# Side-chain replacements in an antibody Fv against a DUF4160 protein

The target was a bacterial DUF4160 domain-containing protein.

Target sequence: MPEICRFQGIIIKLIYMDDEKHHKPHVHVYYGEYSASVGIDGEILAGSLPLKQLKLVNAWMILREEELYHAWNNAVRGMSFEKIEPLR

Starting Fv, numbered sequentially along each chain: VH: QLQLQESGPGLVKPSETLTLTCTVSGGPVITRTSYLVWIRQPPGKGLEWIGHILSSGTTNYNPSLKSRVTVSVDTSKNQFSLKLNSVAATDTALYYCAREDVLIYMELRVIWGQGTLVTVSS VL: QSALTQPASVSGSPGQSITISCTGTSSDIGAGDAVSWYQQHPGKAPELMIYKVSNRPSGVSDRFSGSKSGNTASLTISGLQAEDEADYYCSSWTSGYVLVFGGGTKLTVL

Backbone model:
């Protein structure tokens, strides 16, 4: 399960072969004991995060949107993708 | 249902420019998870990738054609196009437009046009 | 661009299994898992049968399976049927973001 970014205790992974039926491009986010599936558009699809961490993830996704879609498209095709720069 | 249809000339003279257009119906021409692709097949021969364009505007081309090829998108007409400069007899082929999509559940699908034959002859 | 190497033809009888090979280099098949297989019936556009080495799109029979080892990918078709008679092309993305195709294999079902 490839990690694509981490910052401020938040770990973000790109998982494309999970058993859950998510109907859009998304990431999996981990913070301590919390976990969530979050659409690249910011919608929580499953699980939960504390509000602060959700806001930080959403800000990061807005800034890195192009890189997220690039990683998503490559992952499905079996192509490599680079880790994405954290929120600073 | 998304469909692709090629259009353009069937006969082009050597040294001229070939322009083909692919019209997309049943949905938007391009999305953030789609690649718009041109592929050709010379008569009796195999498939050759020409190039593609992404929603970002990024293009990648077959190195053997790169100096002569341009792929572009016109979202207002729901079309994408191939321009191949300075054609020769070796550019005679069946030309396909195609769209690669990443669907729900991370499934890859490829939708093809029917193909259009272009003959380069004086 | 270098083409991937496929046998020109293979044949099998109904109900049997056959395998089509696709050999490339460390710059294409060996560089990652971006291998696809296409089926093309005469007069028709190609159809994606396998992507990412072994994944089947919805609607593709589980009689079609893919694998790779090193620089060689394989398409296996089990339970051969008359409608499997077609041309088969492999493809791979290179490390330089170029898509390369194999030369194609004509499958005959006897």
């Amino acid at each position: 399960m490839p990690e694509i970014c981490r910052f401020q205790g938040i770990i973000i992974k790109l998982i494309y072969m999970d058993d859950e039926k998510h109907h859009k491009p998304h990431v999996h986010v981990y913070y301590g004991e919390y976990s969530a599936s979050v659409g690249i558009d910011g919608e929580i699809l499953a699980g939960s995060l504390p509000l602060k961490q959700l806001k930080l993830v959403n800000a990061w996704m807005i800034l890195r949107e192009e890189e997220l879609y690039h990683a998503w498209n490559n992952a499905v095709r079996g192509m490599s993708f680079e880790k994405i720069e954290p929120l600073r | 249902q998304l469909q692709l249809q090629e259009s353009g000339p069937g006969l082009v003279k050597p040294s001229e420019t070939l322009t083909l257009t692919c019209t997309v119906s049943g949905g938007p021409v391009i999305t953030r998870t789609s690649y718009l692709v041109w592929i050709r097949q010379p008569p009796g021969k195999g498939l050759e990738w020409i190039g593609h364009i992404l929603s970002s505007g990024t293009t990648n081309y077959n190195p053997s054609l790169k100096s002569r090829v341009t792929v572009s998108v016109d979202t207002s007409k729901n079309q994408f196009s191939l321009k191949l400069n300075s054609v020769a007899a070796t550019d005679t082929a069946l030309y396909y437009c195609a769209r690669e999509d990443v669907l729900i559940y991370m499934e890859l699908r490829v939708i093809w046009g029917q193909g259009t034959l272009v003959t380069v002859s004086s | 661009q270098s083409a991937l190497t496929q046998p020109a033809s293979v044949s099998g009888s109904p109900g049997q299994s056959i395998t089509i090979s696709c050999t490339g280099t460390s710059s294409d098949i060996g560089a990652g898992d971006a291998v696809s297989w296409y089926q093309q019936h005469p007069g028709k556009a190609p159809e994606l049968m396998i992507y990412k080495v072994s994944n089947r799109p919805s609607g593709v029979s589980d009689r079609f399976s893919g694998s790779k080892s090193g620089n060689t990918a394989s398409l296996t078709i089990s339970g051969l049927q008359a409608e499997d008679e077609a041309d088969y092309y492999c493809s791979s993305w290179t490390s330089g973001y170029v898509l390369v195709f194999g030369g194609g294999t004509k499958l005959t079902v006897l």

All structures were computed, and each change in binding reflects how a structure prediction model rated the variant's interface, not a measurement.

## Contacts around target Trp72, Val76 and Met79

The first candidate carried light Tyr51Phe/Tyr97Val, and predicted affinity was essentially unchanged. Light framework position 51 only grazed target Val76 with either ring. In CDR-L3, light Tyr97 had rested against target Met79, which the shorter valine hardly reached. Neither the hydroxyl at 51 nor the ring at 97 appeared essential, and the starting design remained the baseline.

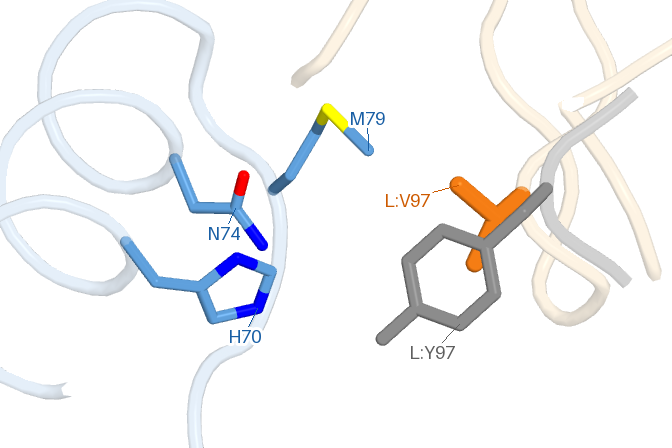
Light Tyr97Val is shown with target His70, Asn74 and Met79, with the old side chain in gray, the new one in orange and target residues in blue. The close-ups each come from a single predicted structure, whose polar contacts are dashed; a bond that most other predictions lack is treated as absent in the text.

With heavy Arg32Gly/Met106Pro, computed binding went down, and the pair was dropped. Heavy Arg32 had lain against target Glu65 and Tyr69, forming a salt bridge to Glu65 and a backbone hydrogen bond to Asn73. Heavy Met106 had covered target Tyr16, Trp72 and Val76. The variant could not be placed reliably on the target. Lost charge pairing, lost hydrophobic packing and altered loop shape were all plausible causes.

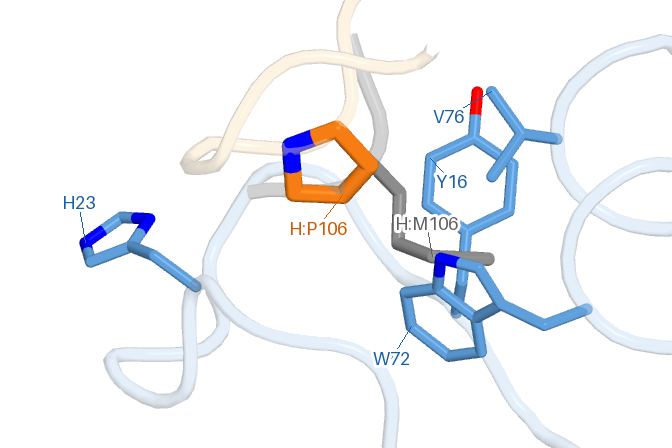
Heavy Met106Pro is shown with target Tyr16, His23, Trp72 and Val76.

Heavy Tyr35Gln/Val102Tyr came out ahead in the prediction and became the baseline. Heavy Tyr35 had contacted target Asn73 and Arg77, whereas glutamine only brushed Arg77. The new ring at heavy 102 kept the contact with target Val76 and extended to Trp72. Nearby, heavy Thr33 left target Tyr69 for Pro25 and Trp72 and gained a backbone hydrogen bond to Arg77. Moving aromatic bulk from CDR-H1 to CDR-H3 may have improved the fit, although neither replacement was tested alone.

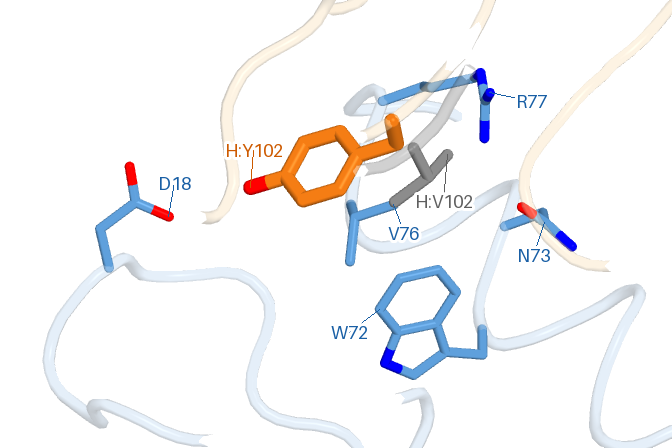
Heavy Val102Tyr is shown with target Asp18, Trp72, Asn73, Val76 and Arg77.

A candidate combining heavy Tyr102Val with light Ala34Gly/Tyr97Gly was inferior by the score and was not kept. Heavy Val102 held target Val76 but not Trp72, and heavy Thr33 returned to target Tyr69. Light Ala34 and Tyr97 had both leaned on target Met79, and neither glycine did so. Stripping two side chains from around this methionine could explain the decline, but their effect was not separable from the heavy-chain reversion.

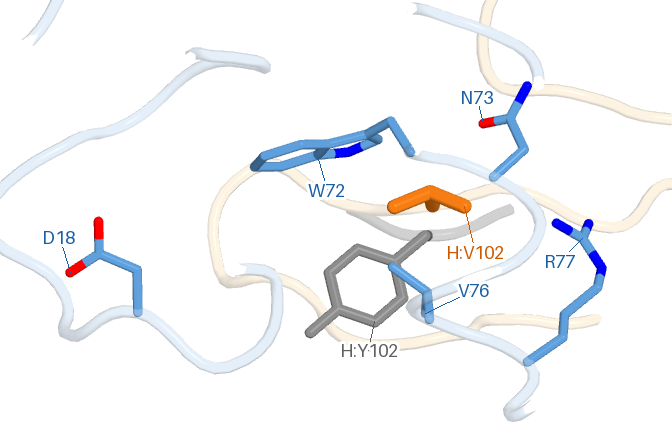
Heavy Tyr102Val is shown with target Asp18, Trp72, Asn73, Val76 and Arg77.

## The target's Glu20–His23 loop and the light-chain edge

Predicted affinity increased with heavy Tyr102Val/Ile104Pro plus light Asn55Lys, and all three were carried forward. Heavy Val102 sat against target Asn73 and Val76, giving up Trp72, while heavy Pro104 preserved the isoleucine's contact with target His23. Light Asn55 had lacked a stable partner, but lysine formed a salt bridge with target Glu20. The new charge pair or a proline-stiffened CDR-H3 may have helped. Because valine at heavy 102 accompanied both a loss and a gain, the other replacements probably decided these two outcomes.

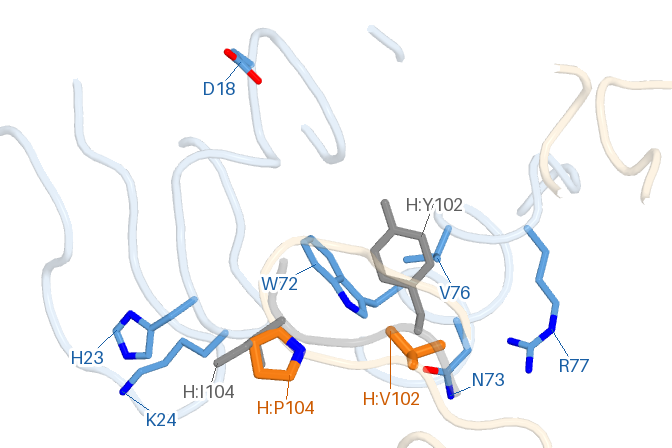
Heavy Tyr102Val/Ile104Pro is shown with target Asp18, His23, Lys24, Trp72, Asn73, Val76 and Arg77.

Light Tyr51Ile left computed binding about level, and the baseline stood. Isoleucine, like tyrosine and phenylalanine before it, made only glancing contact with target Val76, consistent with a peripheral position that tolerated different hydrophobic shapes.

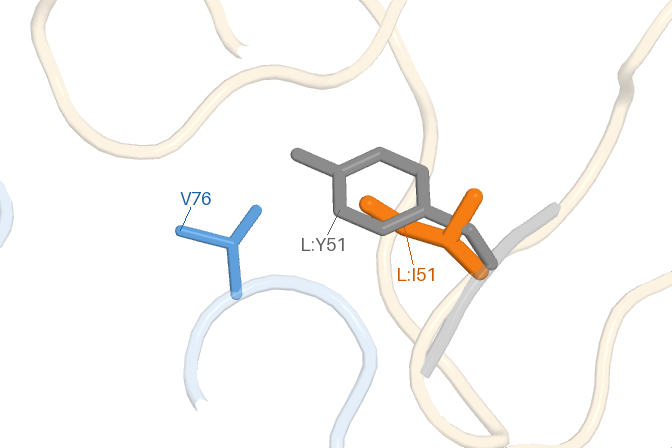
Light Tyr51Ile is shown with target Val76.

Heavy Tyr105His roughly tied with the baseline in the prediction and was not adopted. The tyrosine had stretched along target Glu20, Lys21, His22 and His23, whereas histidine merely skimmed Glu20 and His23. Heavy Met106 also lost touch with target Glu20. The thinner contacts did not explain the unchanged result.

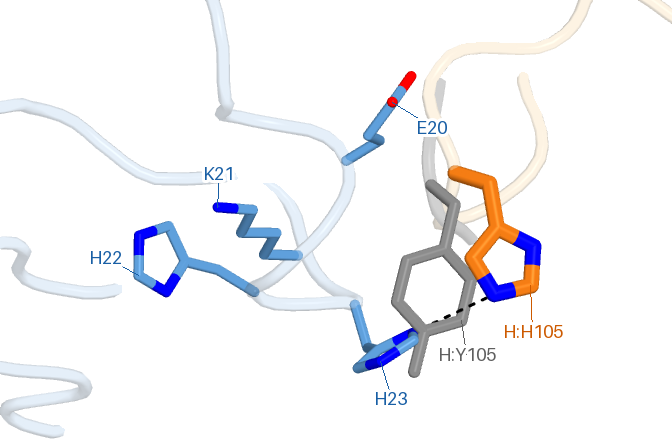
Heavy Tyr105His is shown with target Glu20, Lys21, His22 and His23.

When heavy Tyr105Gly was paired with light Lys55Asn, predicted affinity decreased, so the baseline was retained. Glycine exchanged the ring's packing for a main-chain hydrogen bond with the backbone of target His23, and light Asn55 gave up the salt bridge to target Glu20. Light Ala34 gained contacts with target Gly78 and Met79, evidently without compensating. A more flexible CDR-H3, the missing charge or both may have been responsible.

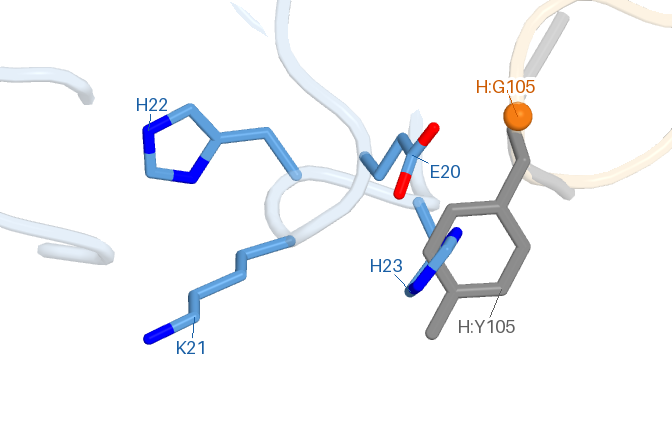
Heavy Tyr105Gly is shown with target Glu20, Lys21, His22 and His23.

## Light-chain loops along target His70–Ser80

Light Asp33Trp/Ala34His came out far behind in the prediction and was discarded. In the baseline, light Asp33 and target Gly78 had been hydrogen bonded backbone to backbone, with light Ala34 just touching target Arg77, Gly78 and Met79. No dependable binding geometry emerged for the variant. So close an approach of the two backbones probably left too little room for a pair of bulky rings.

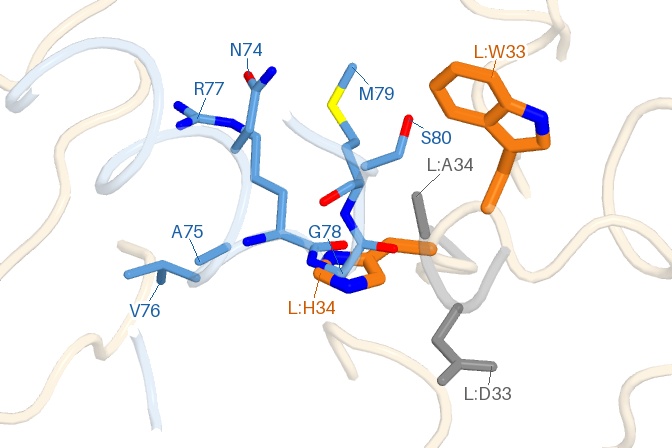
Light Asp33Trp/Ala34His is laid onto the earlier design's pose, beside target residues Asn74 through Ser80.

The single replacement light Tyr97Glu was superior by the score and entered the baseline. Glutamate kept the packing against target Met79 and added hydrogen bonds to target His70 and Asn74. Light Ala34 also settled onto target Met79, and light Trp93 onto target Arg77. Glutamate seemed to suit this mixed surface because its methylene groups could lie on the methionine while its carboxylate reached polar partners.

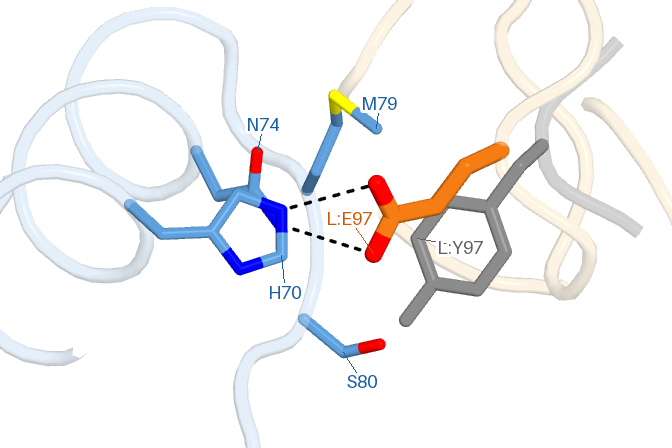
Light Tyr97Glu is shown with target His70, Asn74, Met79 and Ser80.

For heavy Tyr105Gln with light Lys52Ile/Trp93Met, computed binding went down, and none of the three was kept. Heavy Gln105 lost the tyrosine's hold on target Lys21, His22 and His23. Light Lys52 had donated a hydrogen bond to the backbone of target Tyr16 while lying across Arg77 and Gly78. Isoleucine, whose side chain has no donor, instead contacted target Met17 and Arg77. Light Met93 retained target Met79 but not Arg77, and light Glu97 lost its bond to target Asn74. Any of these losses could have contributed.

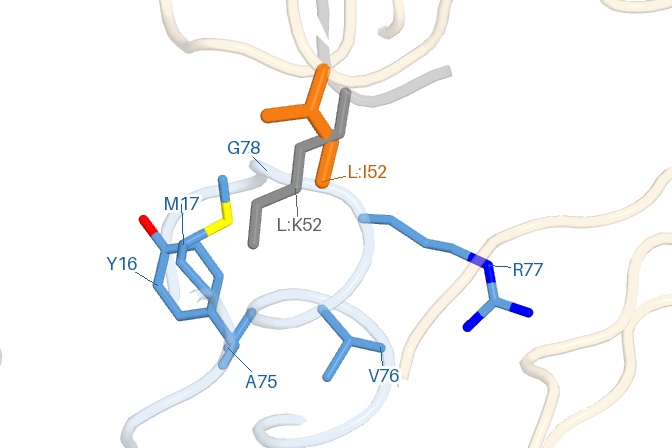
Light Lys52Ile is shown with target Tyr16, Met17 and Ala75 through Gly78.

Predicted affinity decreased sharply with light Lys52Ile/Lys55Gly/Glu97Asp, which was set aside. Light Ile52 again lacked the bond to target Tyr16. Light Asp97, one methylene shorter than glutamate, stayed on target Met79 but bonded to Ser80 instead of His70 and Asn74. Light Lys55 no longer had a persistent partner in this baseline, so glycine removed no steady contact, though it may have loosened CDR-L2. The altered hydrogen bonding at light 52 and 97 offered a likely explanation, without isolating either position.

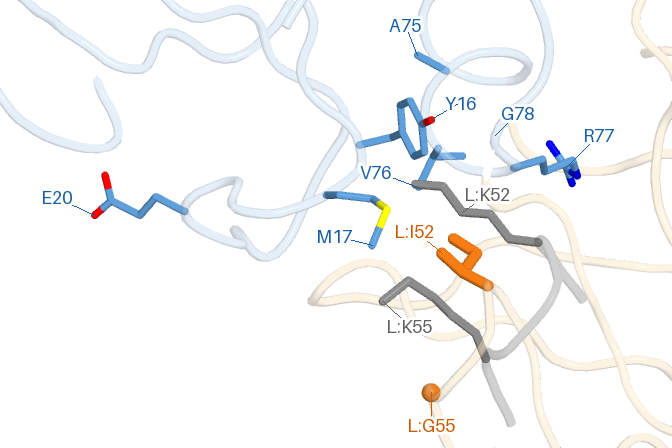
Light Lys52Ile/Lys55Gly is shown with target Tyr16, Met17, Glu20 and Ala75 through Gly78.

Light Glu97Asn, made alone, was inferior by the score, and glutamate stayed. Asparagine lay against target Met79 and Ser80 and bonded to the Ser80 backbone, but the bonds to target His70 and Asn74 disappeared. Light Trp93 also came off target Arg77. Polarity alone thus appeared insufficient, and the similar contacts of aspartate suggested that glutamate's reach mattered.

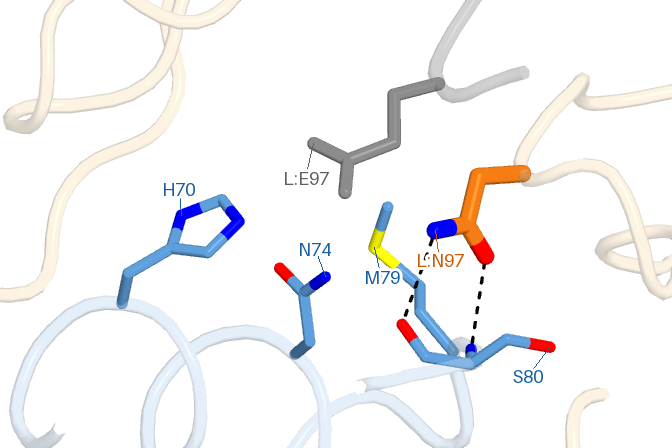
Light Glu97Asn is shown with target His70, Asn74, Met79 and Ser80.

## Contacts around target Gly78 and Glu66

Light Ala34Gln sent computed binding steeply down and was rejected. Alanine had fitted against target Gly78 and Met79, whereas the larger glutamine made only marginal contact with target Val76 and Arg77. Together with the earlier glycine and histidine candidates, this suggested a tight site in which a methyl group provided packing without crowding.

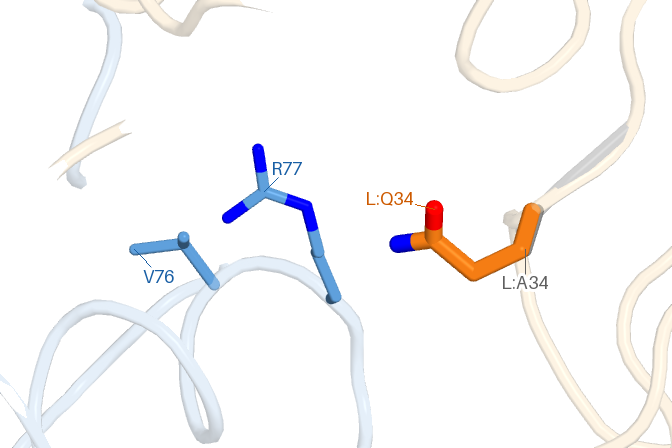
Light Ala34Gln is shown with target Val76 and Arg77, with the old binder laid onto the new pose.

Heavy Ser56Arg with light Asp33Arg/Lys52Gly came out far behind in the prediction, leaving the baseline in place. Heavy Ser56 had touched target Glu66, while arginine lay against target Glu67 and His70. Light Arg33 lost the backbone bond to target Gly78, and light Gly52 traded the lysine's contacts for a faint one with target Met17. The Fv shifted on the target, and heavy Leu108 left target Arg77. Losing both light-chain anchors may have allowed the shift, although the heavy-chain arginine could also have contributed.

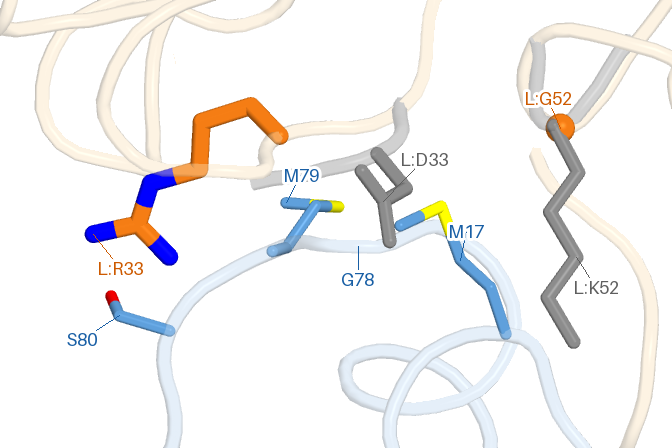
Light Asp33Arg/Lys52Gly is shown with target Met17, Gly78, Met79 and Ser80, with the old binder laid onto the new pose.

## The interface as a whole

The best design carried heavy Tyr35Gln/Ile104Pro and light Asn55Lys/Tyr97Glu, with heavy 102 back at its original valine. Its predicted affinity was far above that of the starting Fv, and its interface was modelled with confidence.

Final sequence: VH: QLQLQESGPGLVKPSETLTLTCTVSGGPVITRTSQLVWIRQPPGKGLEWIGHILSSGTTNYNPSLKSRVTVSVDTSKNQFSLKLNSVAATDTALYYCAREDVLPYMELRVIWGQGTLVTVSS VL: QSALTQPASVSGSPGQSITISCTGTSSDIGAGDAVSWYQQHPGKAPELMIYKVSKRPSGVSDRFSGSKSGNTASLTISGLQAEDEADYYCSSWTSGEVLVFGGGTKLTVL

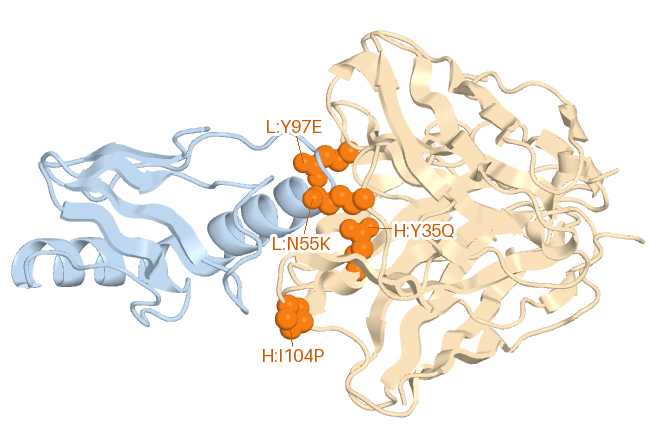
The final complex is shown with the target in pale blue, the binder in pale orange and side chains that differ from the start as orange spheres.

The predictions favored a binder closely fitted to target His70 through Met79. On the light chain, the clearest preferences, each supported by single replacements, were a small alanine at 34 against target Gly78 and Met79, and a glutamate at 97 long enough to reach target His70 and Asn74. Combined replacements also argued, less directly, for keeping light Lys52 bonded to the backbone of target Tyr16, light Asp33 against the backbone of target Gly78, and light Trp93 over target Arg77 and Met79.

On the heavy chain, the favored design paired Arg32 with target Glu65 and Glu100 with target Arg77. Hydrophobic heavy Val102, Met106 and Leu108 covered target Trp72, Val76 and Arg77, although heavy 100 and 108 were never varied. Heavy Pro104 and a ring at heavy 105 met the loop around target His23. Light 51 tolerated other hydrophobic residues, and the salt bridge from light Lys55 did not persist.

The predictions disfavored bulk at light 34 and shorter polar substitutes for light Glu97. They also went against combinations that enlarged light 33, removed light Lys52 or put glycine in place of a contacting side chain.